Designing a nanobody against a Clostridium four helix bundle protein

A site where helices give way to loops poses a mixed chemical problem: exposed backbone and polar side chains need hydrogen bond partners, while nearby proline and aromatic rings offer nonpolar surface to cover. The target here, a four helix bundle protein from Clostridium, presents such a site to a nanobody. All structures and binding effects described below are computed predictions, not measurements.

Target sequence: MKTLIKSKNYLEELKGVEIEMREFRDLKAYKIAMELATECREIANQLPEFEETILSDQLRRSVSKLCPQVAEGKGQFYKKEEMRFYSIATGSVCETQCHLELCLACGYITEEKFRELDNKANQFKALVIKYVQKLINE

Starting nanobody: EVQLVESGGGLVQAGGSLRLFCAASGFSVSSNNMAWLRQAPGKRREWVALIYSGGRTIYADSVKDRFTISRDNAKNTVSLQMNSLKPEDTAIYFCARYPGRNFDLWGQGTQVTVSS

Modelled complex:
Amino acid sequence: MKTLIKSKNYLEELKGVEIEMREFRDLKAYKIAMELATECREIANQLPEFEETILSDQLRRSVSKLCPQVAEGKGQFYKKEEMRFYSIATGSVCETQCHLELCLACGYITEEKFRELDNKANQFKALVIKYVQKLINE
Amino acid sequence: EVQLVESGGGLVQAGGSLRLFCAASGFSVSSNNMAWLRQAPGKRREWVALIYSGGRTIYADSVKDRFTISRDNAKNTVSLQMNSLKPEDTAIYFCARYPGRNFDLWGQGTQVTVSS
Repeated sequence: MKTLIKSKNYLEELKGVEIEMREFRDLKAYKIAMELATECREIANQLPEFEETILSDQLRRSVSKLCPQVAEGKGQFYKKEEMRFYSIATGSVCETQCHLELCLACGYITEEKFRELDNKANQFKALVIKYVQKLINE
Repeated sequence: EVQLVESGGGLVQAGGSLRLFCAASGFSVSSNNMAWLRQAPGKRREWVALIYSGGRTIYADSVKDRFTISRDNAKNTVSLQMNSLKPEDTAIYFCARYPGRNFDLWGQGTQVTVSS
């Protein structure tokens, strides 16, 4: 009796599929992520020297993941992998929001600046969730 | 036109106190990081105190617990309260705006002289 092979056959999943050029730069989430990244890096550059390896570094790291994660998602052949990158991107923006809230709590930024960036982060999340919902419904 | 103008400098005896003022025009101090620096004769300009737009303050070790930076958003001013003054605090004091890497706007400076 032959043992059932449980390995995934990726070539069979690509049979008959026409692979098209996929463009991530036109995604609204990508554009908002770029705005967040530039503004958050400006904030990180202003923080005191003792924050350079702590809050400044953490803010830069989390916000800098947003653009590549959206771009990598859009570049996937498989819907499941595309959705996985978008899920990871929502986690990274939540981390960015946490670091921005700490900047506010420490008195580095105004409440007005915090709300502006937090609103952009929420817009990013809403768009990425919409992309995932669209992929689920296809 | 953006501008910073310092005032309040003068001669004071060691152990005394002095309050410096910096008036800003053309921009809001409440939305910017602001600093006081000083330059003693024959020495390089050194940072003294900084106030972040969110209200956090930081100080150079040489003035910590003696100097206090503050701002008055209604008057659009930044102040430096200097207590327990020493002869080595003698310097020209400058107000400056700090956008993140370098100071991009300076006042003319105000002289503080502390006699022994």

Numbering runs sequentially along each chain, without an antibody scheme. At the start, the binder's CDR2 makes most of the contacts, with residues 52 to 56 meeting target Q46 to P48 and C106 to Y108. Binder N33 in CDR1 and the backbone of binder P99 in CDR3 also hydrogen bond to target Q46. Every swap is in the binder, and each design is built on the current lead and compared with it.

With S31→N + Y52→W in place, the target is predicted to be engaged worse than by the starting design. Binder S31 in CDR1 has no lasting contact, whereas Y52 hydrogen bonds to the backbone of target Q46 and lies against Q46, L47, P48 and Y108. The variant cannot be placed reliably, and neither swap can be singled out.

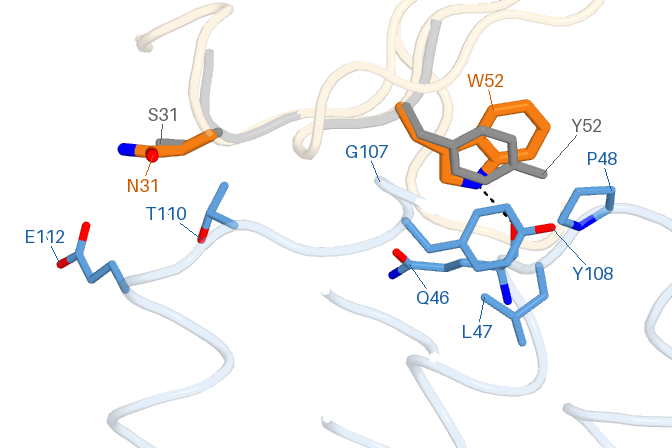
S31→N + Y52→W near target Q46, P48, Y108 and T110, with old side chains gray, new ones orange and target residues blue. Only one of the repeated predictions is pictured each time, with dashes for its possible hydrogen bonds; only those that persist from model to model count as bonds in the text.

Once S53→N + R56→K is introduced, the computed interaction weakens sharply. In the lead, these CDR2 residues hydrogen bond to the target backbone, S53 at Y108 and R56 at C106. The new contacts are uncertain, but such bonds depend on reach and angle, so even conservative replacements might spoil them.

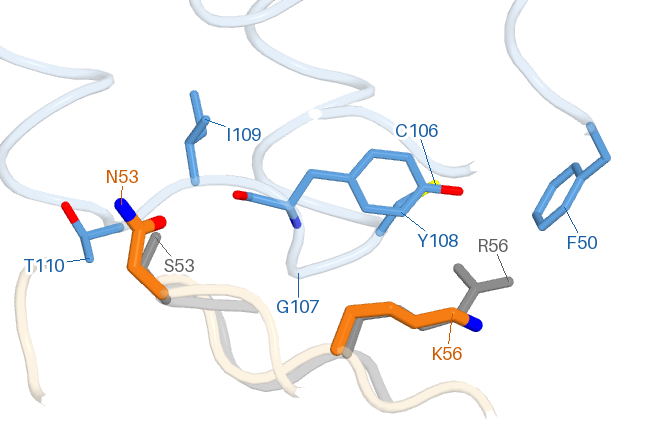
S53→N + R56→K beside target F50 and C106 to T110.

With Y52→I + R101→T, the modelled hold on the target loosens greatly, and no dependable binding pose emerges. Binder R101 in CDR3 only grazes target N45, so losing the well-packed ring at binder position 52 is the likelier cause, though this pair cannot establish that.

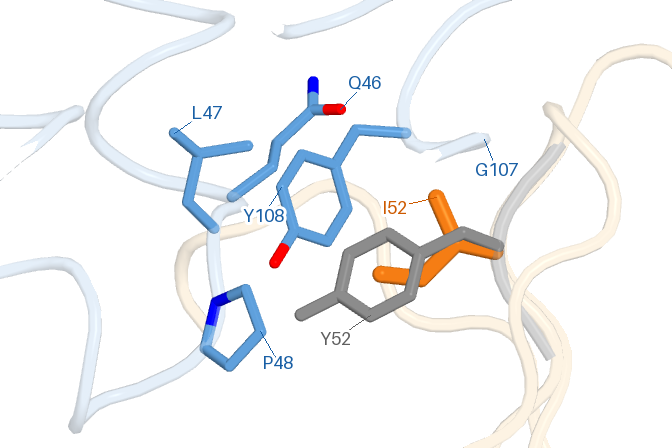
Y52→I laid onto the earlier design's pose, near target Q46, L47, P48 and Y108.

Y52→W + R56→Y renders the nanobody a stronger predicted binder, and this becomes the current lead. The tryptophan keeps the hydrogen bond to the target Q46 backbone and rests against L47, P48 and Y108. The tyrosine gives up arginine's bond to target C106, retains the contacts with G107 and Y108, and adds packing against P48 and F50. Covering those rings plausibly outweighs both that loss and the loss of binder N33's bond to target Q46. Since Y52→W also appears in a losing pair, its partner swap seems to matter.

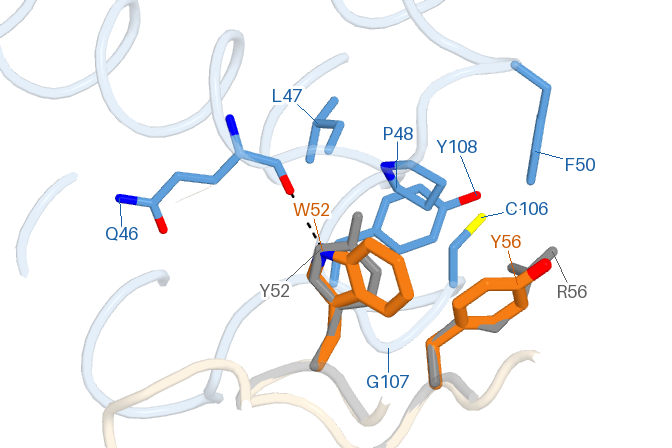
Y52→W + R56→Y among target Q46, P48, F50, G107 and Y108.

With N33→W + G54→S, predicted binding weakens greatly. In the lead, binder N33 sits at the edge of target Q46, and binder G54 makes a backbone hydrogen bond with target G107. The variant has no trustworthy pose. Added bulk at 33 or lost glycine flexibility at 54 could be responsible.

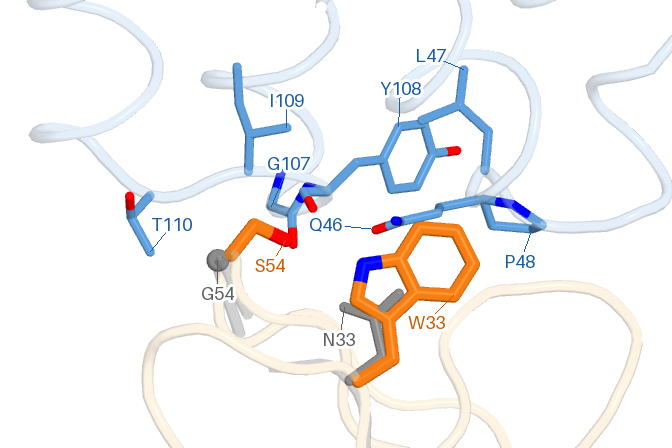
N33→W + G54→S laid onto the earlier design's pose, near target Q46, G107 and Y108.

For N33→W alone, expected affinity falls far below the current lead's, again without a reliable pose. This swap is therefore enough to do the damage, perhaps because an indole cannot fit beside target Q46. The effect of G54→S remains unknown.

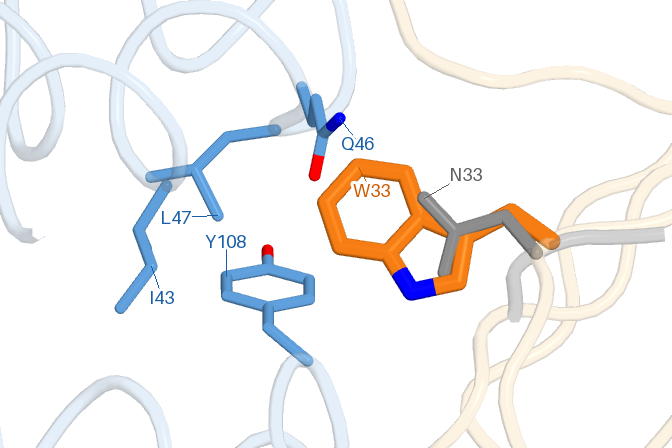
N33→W near target I43, Q46, L47 and Y108.

With S28→T + F103→Y in place, the target is predicted to be engaged better, and both swaps are carried forward. Neither binder position, 28 in CDR1 or 103 in CDR3, steadily touches the target before or after, so the contacts do not explain the gain.

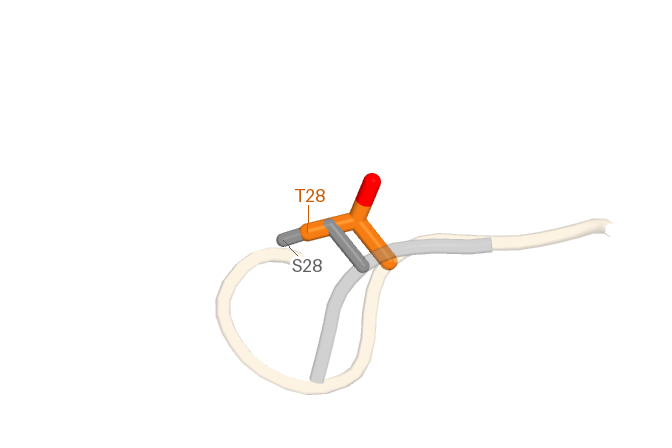
S28→T, with no target residue close enough to be drawn.

Once N33→S + P99→W is introduced, the modelled interaction weakens. Both original residues only brush target Q46. The serine loses that contact, while the tryptophan lies against target E42 and Q46. Binder R101 also gains a salt bridge to target E52 and a hydrogen bond to the target L47 backbone, but binder W52 stops packing against target Y108. New CDR3 contacts may be poor compensation for disturbing CDR2.

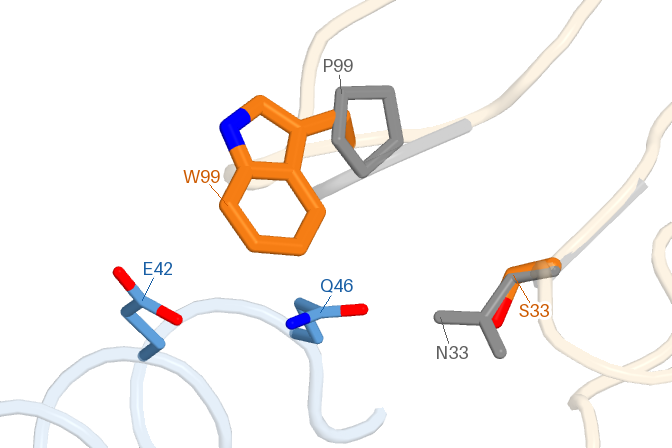
N33→S + P99→W beside target E42 and Q46.

With W52→I, the predicted hold loosens drastically, and the binder can no longer be placed with confidence. Isoleucine has neither a side chain donor for the target Q46 backbone nor a broad ring to cover L47, P48 and Y108. Tyrosine and tryptophan have both, which probably explains why either can occupy this position.

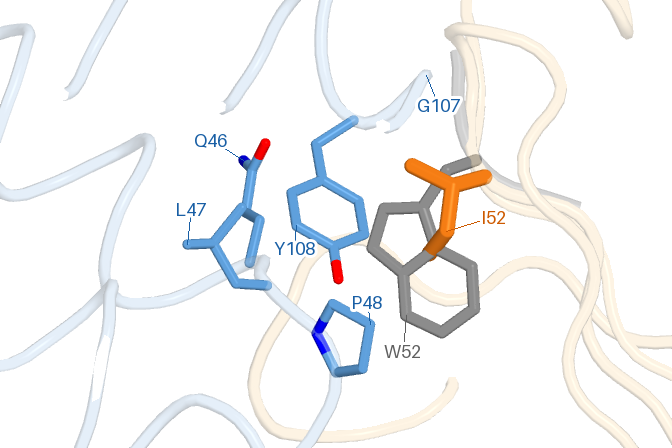
W52→I near target Q46, L47, P48 and Y108.

P99→R renders the nanobody a far stronger predicted binder and joins the current lead. Proline only skims target Q46, and arginine does little more at N45 and Q46, but binder N33 regains its hydrogen bond to Q46. These contacts hardly account for so large a gain. Removing proline may let CDR3 settle differently, and a positive charge may suit a surface bearing target E42 and E52.

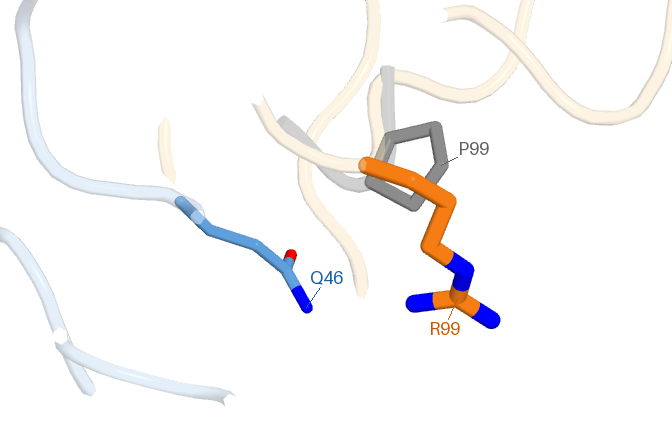
P99→R beside target Q46.

With Y98→F + R101→L, computed binding weakens severely. In the current lead's CDR3, Y98 lightly contacts target Q46, and R101 forms a salt bridge with target E52. Neither replacement keeps a steady contact. The lost charge pair is the natural suspect, although the missing tyrosine hydroxyl could contribute.

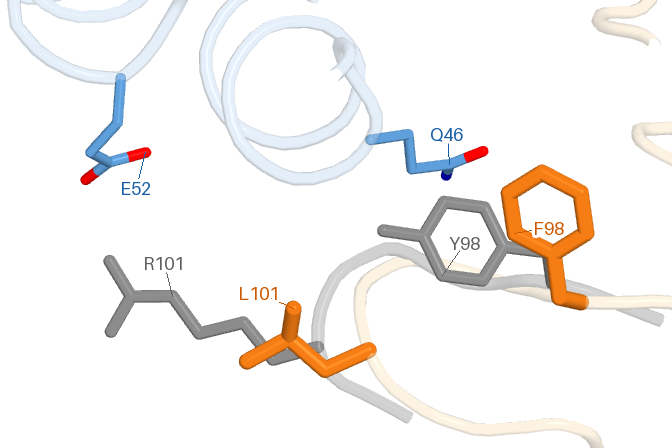
Y98→F + R101→L near target Q46 and E52.

For W52→Y + R99→A, expected affinity declines from the current lead's. The tyrosine preserves tryptophan's contacts and adds packing against target Q46, as does binder Y98. The alanine still grazes Q46 but no longer reaches target N45. With position 52 still well seated, losing the arginine seems the likelier cause.

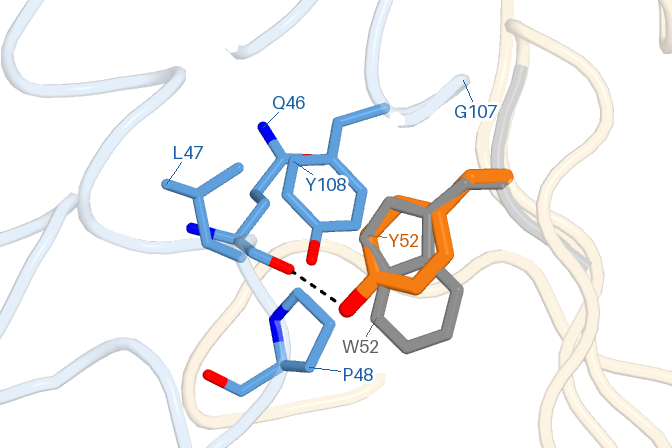
W52→Y among target Q46, L47, P48 and Y108.

With S31→N in place, the target is predicted to be engaged about as well as by the current lead, which keeps its serine. Asparagine just reaches target T110 and E112, where serine has no steady contact. Such glancing contact at the rim apparently adds little.

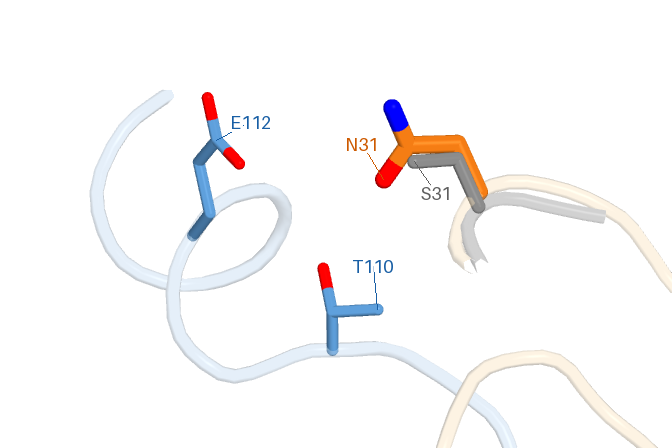
S31→N beside target T110 and E112.

Once S30→A + R99→N is introduced, the computed interaction weakens greatly. Binder position 30 in CDR1 brushes target T110 either way, while position 99 loses only a faint contact with target N45. Those differences do not explain the drop. Lost charge or altered loop shape might, and either swap could be involved.

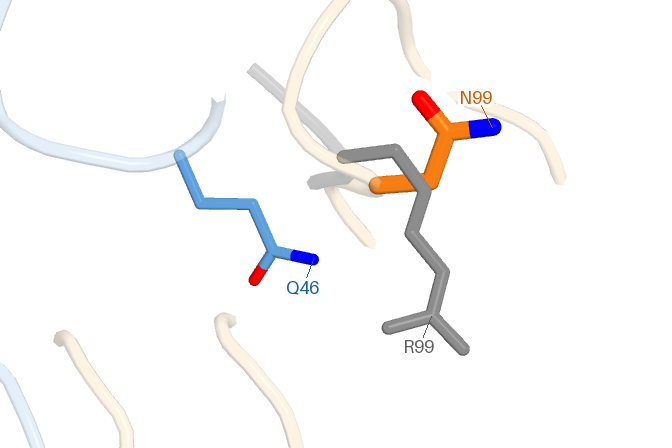
R99→N beside target Q46.

With Y56→R + R99→A, the modelled hold loosens sharply. Arginine at 56 recovers the bond to the target C106 backbone but gives up packing against P48 and F50, and binder Y98 again settles against target Q46. The decline is larger than when R99→A accompanies W52→Y, suggesting that tyrosine at 56 matters more than the choice of ring at 52.

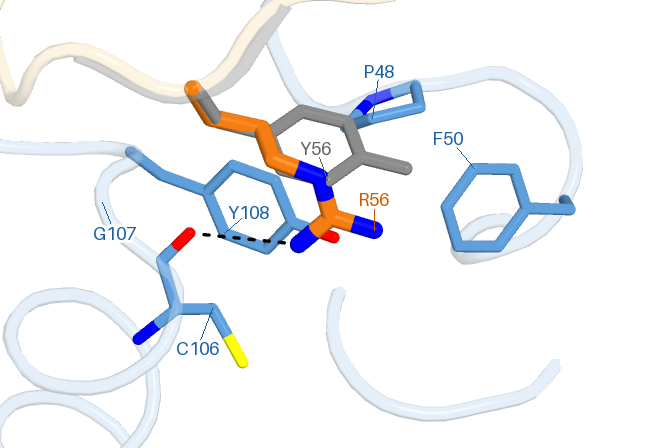
Y56→R near target P48, F50 and C106 to Y108.

R99→T renders the nanobody a weaker predicted binder. Threonine makes the same light contacts with target N45 and Q46, so contacts alone give no reason. This single swap does suggest that arginine offers more than the absence of proline, perhaps through its charge or length.

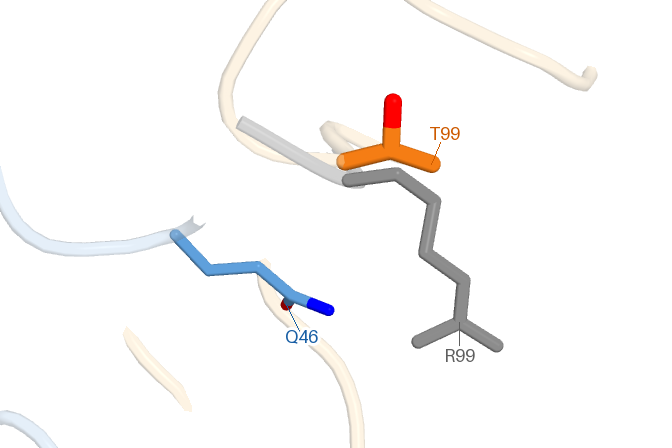
R99→T beside target Q46.

The best design overall carries S28→T + Y52→W + R56→Y + P99→R + F103→Y. It is predicted to bind far better than the start, with a confidently modelled interface.

Final nanobody: EVQLVESGGGLVQAGGSLRLFCAASGFTVSSNNMAWLRQAPGKRREWVALIWSGGYTIYADSVKDRFTISRDNAKNTVSLQMNSLKPEDTAIYFCARYRGRNYDLWGQGTQVTVSS

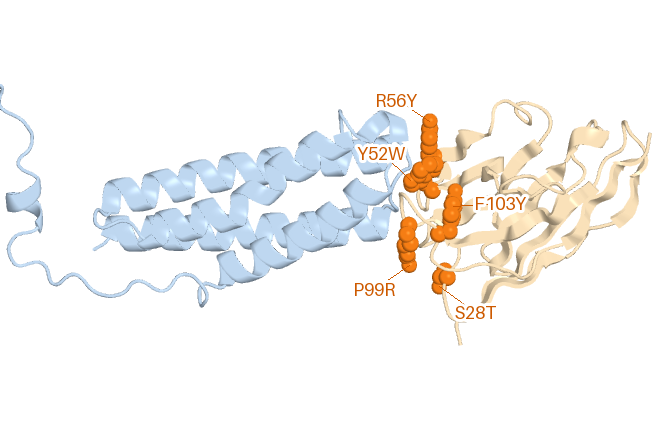
The whole final complex, with the target pale blue, the binder pale orange and side chains that differ from the start as orange spheres.

For this target, the predictions favor a CDR2 that hydrogen bonds to the backbone of target G107 and Y108 through binder S53, G54, G55 and Y56. Binder position 52 does best with an aromatic hydrogen bond donor facing target Q46 to P48, and position 56 with a tyrosine covering target P48 and F50. Around that core, they favor binder N33 bonding to target Q46, binder R101 pairing with target E52, and arginine at binder 99 despite its sparse contacts. Binder T28 and Y103 help as a pair, for reasons unknown.

The predictions argue against isoleucine at binder 52, tryptophan at 33 and shorter neutral replacements for R99. Less certainly, because the evidence comes from paired swaps, they also argue against altering binder S53, removing the charge at 101, or gaining CDR3 contacts at the expense of CDR2 packing.